Biochemist: The target is a DUF86 domain-containing protein from Microthrixaceae.

Target sequence: MTPVEPNPDVVIRRLRMMRDALDTLDGFRGVDVAQLNDDPVARAAVERLLQVIVGLAFDINAHLVAKTLGRSPETGRASFHDLVEAGVLDEALAATLAPSAGLRNVLVHHYVDLRMDLIADAVRTVGDGFPAYITAVARYLDPS

Starting minibinder: MRRRRRGPSPLTERAIKYFAKYIEKLLSYFSDDADGDDDDDDDDDYDLIVDLILFFFMLLLLL

Co-folded model of the target and the binder:
């Protein structure tokens, strides 16, 4: 079963865009949840950064799944588990990252009563988890 | 009516500065005559950058 070779330039570019978004998000780590709730500009910027990071992950996952497994992921959540099948992620990392699909769905639907505890938790969990995602994907692309 | 409005808070200014910096970094990938591939993935990434620029202008309007 020989996988179709991925286009590494596209994936590498998206990984750089994700790294830059994570670095930007780090500028808000330690900011009080109440401060974000009281500052609609800062809140909107943080929410958009979270959407960008997870959206880039979906785009990367779809690209790799198409090139390695010859199919499209059924959902964004499933796409992380598809990468385990493709040998890109281990099961533990995929399980850690897959819940971010729910986060993006909530953010995209523009709920007026978006919970601040959800946003505060997401800054931490996205900031902690997606650097490992970048490492795993980069390693897959350069196995030597 | 008491005026409570001041200039943007430090957190607001940080948010604007950081987001603008992020967009600037993304634009640097496409700033010169692109010699990259002409495929749908490049178009999708360019569209993301355009959407982020429009979002940034929306943030400025909230000021």
């Amino acid at each position: 079963m020989t996988p179709v070779e991925p286009n590494p330039d596209v994936v590498i570019r998206r990984l750089r865009m994700m790294r830059d978004a994570l670095d930007t998000l780090d500028g808000f780590r330690g900011v009080d949840v109440a401060q974000l709730n009281d500052d609609p500009v800062a809140r909107a910027a943080v929410e958009r950064l979270l959407q960008v990071i997870v959206g880039l992950a979906f785009d990367i996952n779809a690209h790799l799944v198409a090139k390695t497994l010859g199919r499209s992921p059924e959902t964004g959540r499933a796409s992380f588990h598809d990468l385990v099948e493709a040998g890109v992620l281990d099961e533990a990392l995929a399980a850690t990252l897959a819940p971010s699909a729910g986060l993006r769905n909530v953010l995209v639907h523009h709920y007026v009563d978006l919970r601040m505890d959800l946003i505060a938790d997401a800054v931490r969990t996205v900031g902690d988890g997606f650097p490992a995602y970048i490492t795993a994907v980069a390693r897959y692309l350069d196995p030597s | 009516m008491r005026r409570r409005r001041r200039g943007p808070s430090p957190l607001t200014e940080r948010a604007i500065k950081y987001f603008a910096k992020y967009i600037e970094k993304l634009l640097s990938y496409f700033s010169d005559d692109a010699d990259g591939d002409d495929d749908d993935d490049d178009d999708d990434d360019y569209d993301l950058i355009v959407d982020l620029i429009l979002f940034f202008f929306m943030l400025l309007l909230l000021l």

The structures and binding effects we discuss all come from computation, not from measurement.

The first candidate changes the binder's Asp42 to Gln, in a loop where it forms a salt bridge with target Arg13. What happens?

Structural biologist: Binding is predicted to stay about the same. Gln42 only grazes Arg13, so that bridge seems dispensable.

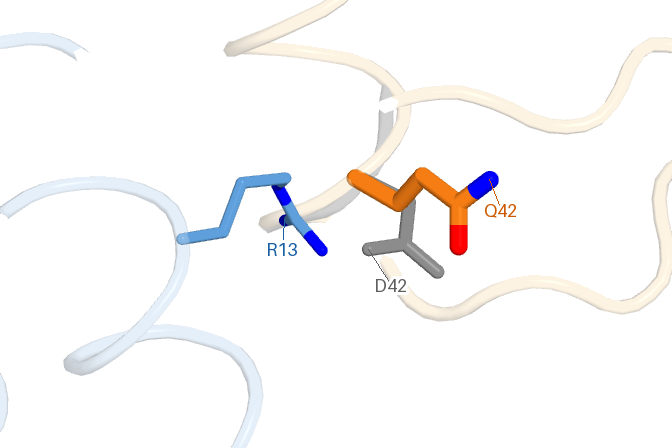
Asp42 to Gln beside target Arg13, with the old side chain gray, the new one orange and target residues blue. The close-ups each come from a single predicted structure, whose polar contacts are dashed; a bond that most other predictions lack is treated as absent in the text.

Biochemist: What about Leu11 to Arg? This first-helix leucine packs against the target's Phe28, Val31, Gln35, Asp39 and Ala42.

Structural biologist: That is expected to hurt. Arg11 makes a salt bridge with Asp39 but loses the other contacts. A charge pair probably cannot replace a leucine's fit on this largely nonpolar patch.

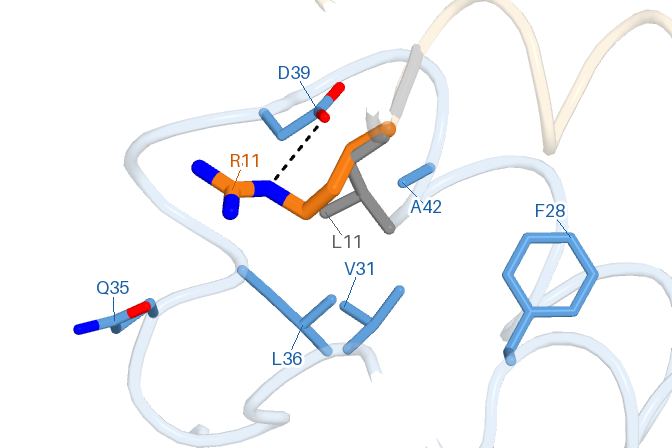
Leu11 to Arg, with target Phe28, Val31, Gln35, Leu36, Asp39 and Ala42.

Biochemist: Phe30, in the same helix, rests against target Arg13. And Phe30 to Val?

Structural biologist: It is predicted to be harmless, though no improvement. Val30 has no lasting target contact, while binder Ala15 picks up target Val41. The ring apparently contributes little.

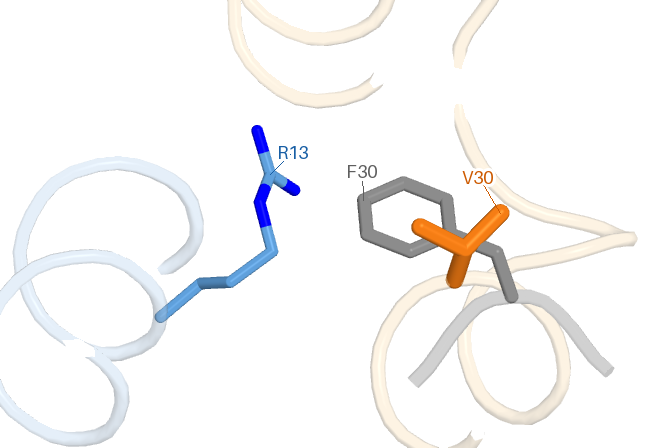
Phe30 to Val, with target Arg13.

Biochemist: Next is Tyr22 to Phe. This first-helix tyrosine hydrogen-bonds to the backbone of target Met17 and touches Asp20, Ala21, Leu49 and Val52.

Structural biologist: This candidate is predicted to bind better and becomes the running best. Phe22 gives up the hydrogen bond and Val52, keeps Asp20, Ala21 and Leu49, and adds Thr24. Burying a hydroxyl here may cost more than its hydrogen bond repays.

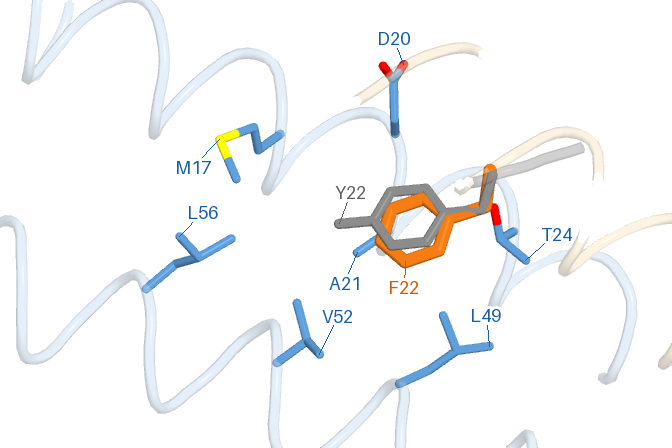
Tyr22 to Phe, with target Met17, Asp20, Ala21, Thr24, Leu49, Val52 and Leu56.

Biochemist: In the second helix, Phe55 lies against the target's Ala44, Ala45 and Arg48. How does Phe55 to His fare?

Structural biologist: It is predicted to destabilize the complex. His55 keeps Ala44 and Arg48 and hydrogen-bonds to the Ala44 backbone, but loses Ala45. Despite added contacts elsewhere, a smaller, polar ring likely covers these alanines less well.

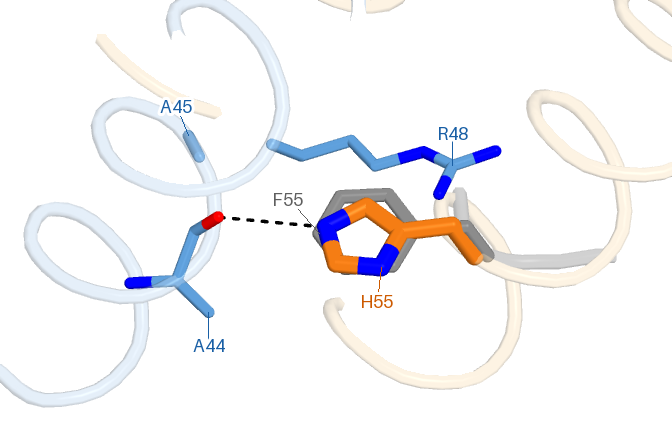
Phe55 to His, with target Ala44, Ala45 and Arg48.

Biochemist: Asp45, also in the second helix, forms salt bridges with target Arg13 and Arg14 and sits near the like charge of target Asp59. What does Asp45 to Tyr do?

Structural biologist: It is expected to help, so it joins Phe22 in the running best. Tyr45 packs against Arg13, Arg14 and Met17 and hydrogen-bonds to Arg16. Binder Phe22 now touches Met17 and binder Asp42 pairs with Arg14, while some other contacts lapse. Extra packing and relief of charge repulsion plausibly outweigh the lost bridges.

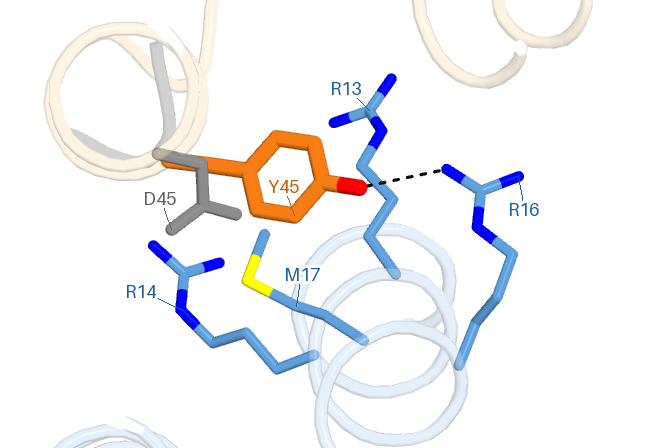
Asp45 to Tyr, with target Arg13, Arg14, Arg16 and Met17.

Biochemist: And Asp41 to Glu? In the running best, this loop residue has no stable hold on the target.

Structural biologist: The change is predicted to be neutral. Glu41 finds no partner either, and binder Tyr29 and Tyr45 lose their hydrogen bonds to target Arg16 at no evident cost.

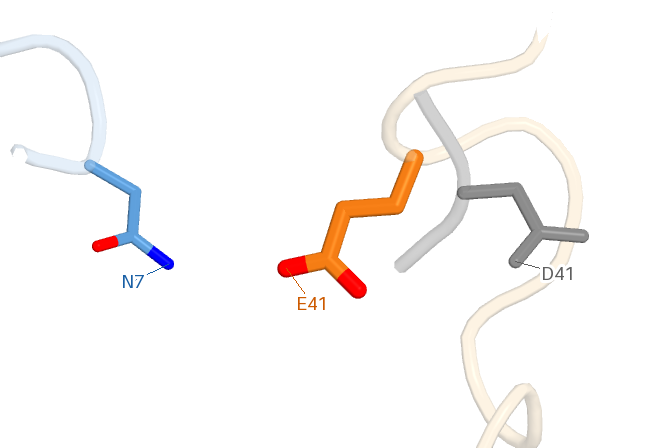
Asp41 to Glu, with target Asn7.

Biochemist: Leu59, late in the second helix, just brushes the target's Val41, Ala44 and Ala45. What about Leu59 to Gln?

Structural biologist: That is predicted to be harmful. Gln59 still skims Val41 and Ala44, but binder Leu62 comes off Val41. Such light contacts explain little, though a polar amide may unsettle this nonpolar edge.

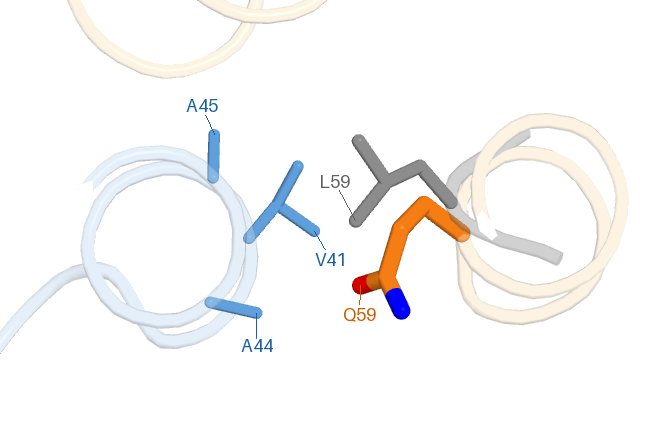
Leu59 to Gln, with target Val41, Ala44 and Ala45.

Biochemist: Back in the loop, Asp38 makes no persistent target contact. Does Asp38 to His matter?

Structural biologist: It is expected neither to help nor to hurt. His38 merely brushes target Arg13, probably too lightly to count.

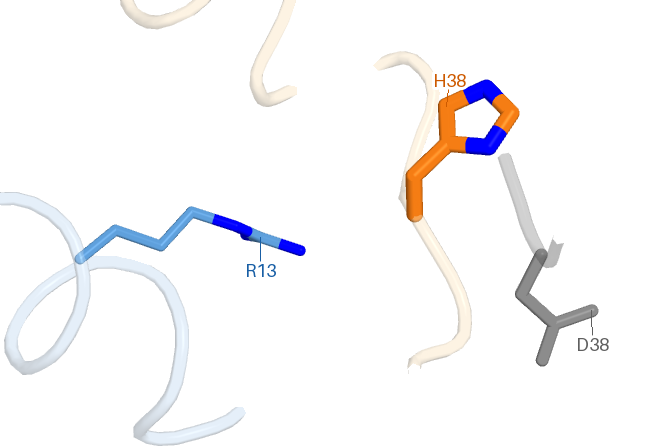
Asp38 to His near target Arg13, with the old binder overlaid on the new pose.

Biochemist: Now Phe19 to Leu, where the first helix presses a ring against target Ala45 and Leu49?

Structural biologist: This candidate is predicted to bind worse. Leu19 keeps Ala45 but not Leu49, and binder Ile16 and Leu62 both leave target Val41. Leucine is hydrophobic too, but presumably too small to fill the space.

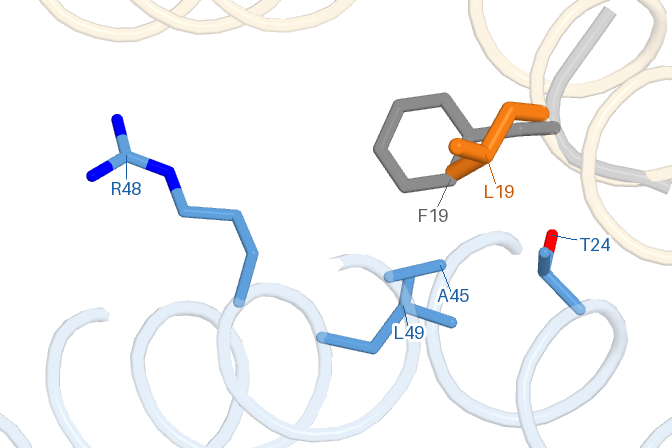
Phe19 to Leu, with target Thr24, Ala45, Arg48 and Leu49.

Biochemist: What about Phe55 to Ala, at the position that covers target Ala44, Ala45 and Arg48?

Structural biologist: It is predicted to destabilize the complex severely. Ala55 touches only Arg48, and contacts shift elsewhere, with binder Phe22 losing target Met17. Together with the histidine result, this suggests that the site wants nonpolar bulk.

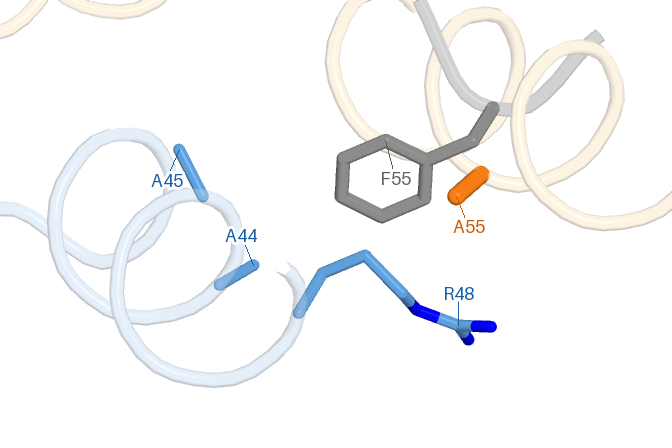
Phe55 to Ala, with target Ala44, Ala45 and Arg48.

Biochemist: The loop's Asp40 has only a glancing contact with target Asn7. And Asp40 to Glu?

Structural biologist: Predicted binding is essentially unchanged. Glu40 makes no regular contact, and there was probably little to lose.

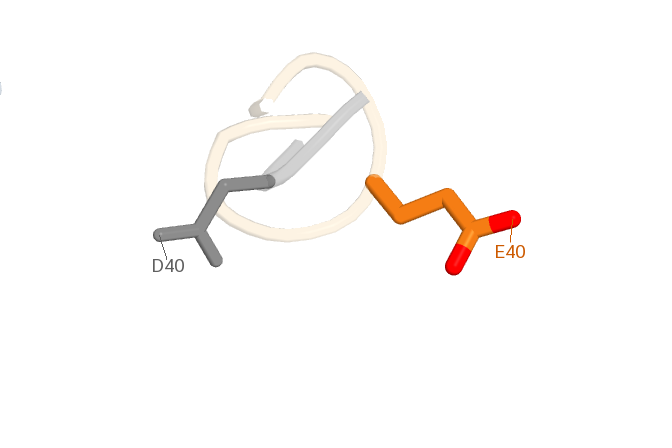
Asp40 to Glu, with the old binder overlaid on the new pose and no target residue near enough to draw.

Biochemist: How about Asp44 to Glu, in the second helix, where the aspartate grazes target Arg14?

Structural biologist: That is expected to make little difference. Glu44 settles on no target residue, so lengthening the acid appears to buy nothing.

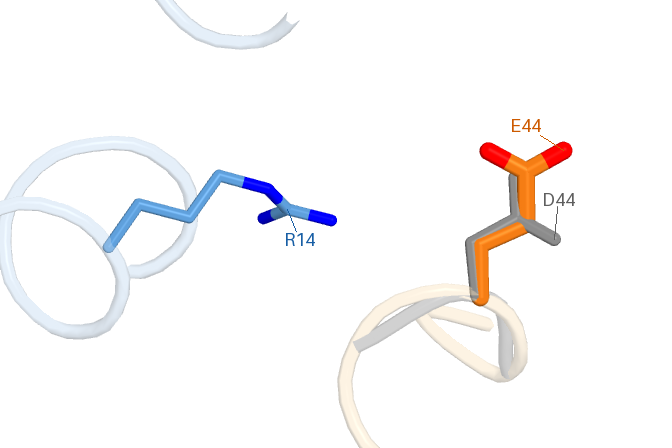
Asp44 to Glu, with target Arg14.

Biochemist: Tyr29, in the first helix, packs against target Arg16 and Met17 and hydrogen-bonds to Asp20 and the Arg16 backbone. What does Tyr29 to Ser do?

Structural biologist: It is predicted to be harmless, without being a gain. Ser29 hardly reaches Arg16, and binder Tyr45 loses its hydrogen bond there. A new salt bridge from binder Asp40 to target Arg13 might compensate, but the contacts do not really explain this tolerance.

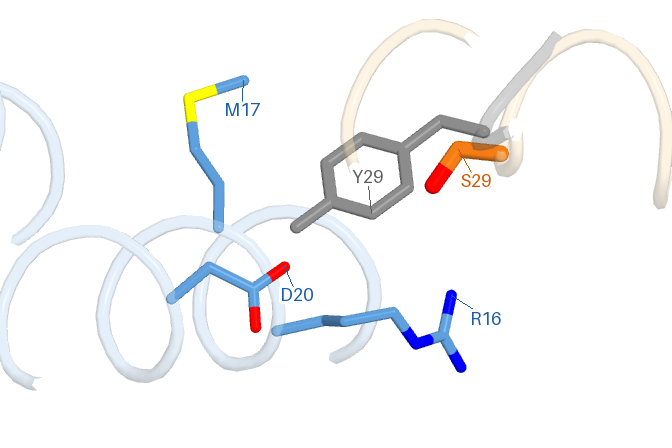
Tyr29 to Ser, with target Arg16, Met17 and Asp20.

Biochemist: And Phe22 to His? The phenylalanine now sits among the target's Met17, Asp20, Ala21, Thr24 and Leu49.

Structural biologist: That candidate is predicted to bind far worse. His22 retains only Met17. Binder Tyr18 moves onto Asp20 and Ala21, while binder Leu11 and Ala15 lose contacts, suggesting that the helix shifts. Phenylalanine beats both tyrosine and histidine, so this spot probably prefers a large, wholly nonpolar ring.

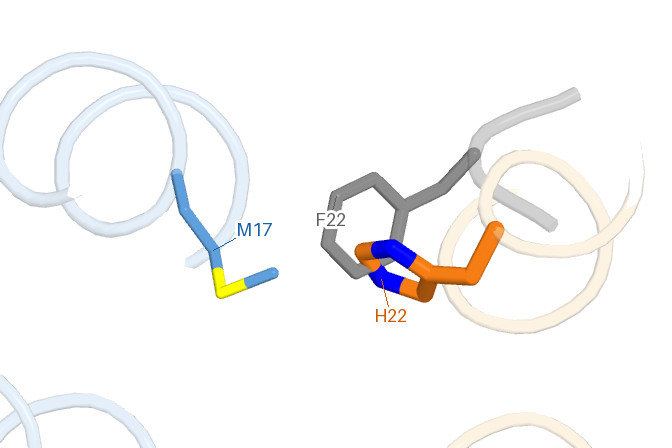
Phe22 to His beside target Met17, with the old binder overlaid on the new pose.

Biochemist: What about Phe19 to Tyr, adding a hydroxyl to the ring that meets target Ala45 and Leu49?

Structural biologist: It is expected to hurt. Tyr19 keeps Leu49 but loses Ala45, and a new salt bridge between binder Lys25 and target Asp20 does not make up for it. Since leucine also falls short, both size and nonpolar character seem to matter.

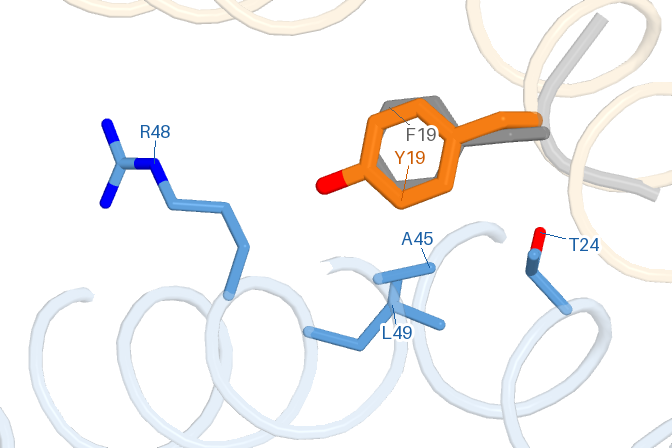
Phe19 to Tyr, with target Thr24, Ala45, Arg48 and Leu49.

Biochemist: Which design comes out best overall?

Structural biologist: The one carrying Tyr22 to Phe and Asp45 to Tyr. It is predicted to bind better than the starting design, with a confidently modelled interface.

Final sequence: MRRRRRGPSPLTERAIKYFAKFIEKLLSYFSDDADGDDDDDDDDYYDLIVDLILFFFMLLLLL

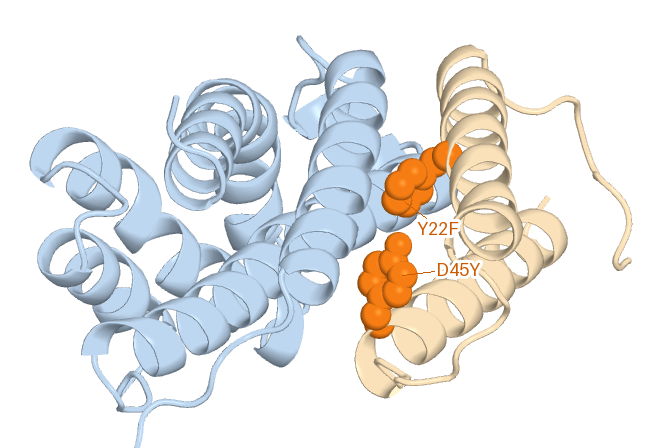
The final complex, with the target pale blue, the binder pale orange and side chains that differ from the start as orange spheres.

Biochemist: So what does this target want from a binder?

Structural biologist: The predictions favor nonpolar packing along its helices. Binder position 22 wants phenylalanine against target Met17, Ala21, Thr24 and Leu49. Phenylalanine is also preferred at 19, over target Ala45 and Leu49, and at 55, over Ala44, Ala45 and Arg48. Leucine suits 11, beside target Phe28 and Val31, and 59, near Val41. At 45, tyrosine against the target's arginines and Met17 is favored over an acid.

Avoid shrinking those phenylalanines or putting polar groups at the nonpolar positions, even for a new hydrogen bond or salt bridge. Binder positions 29, 30, 38, 40, 41, 42 and 44 tolerate the changes tried, with no predicted gain.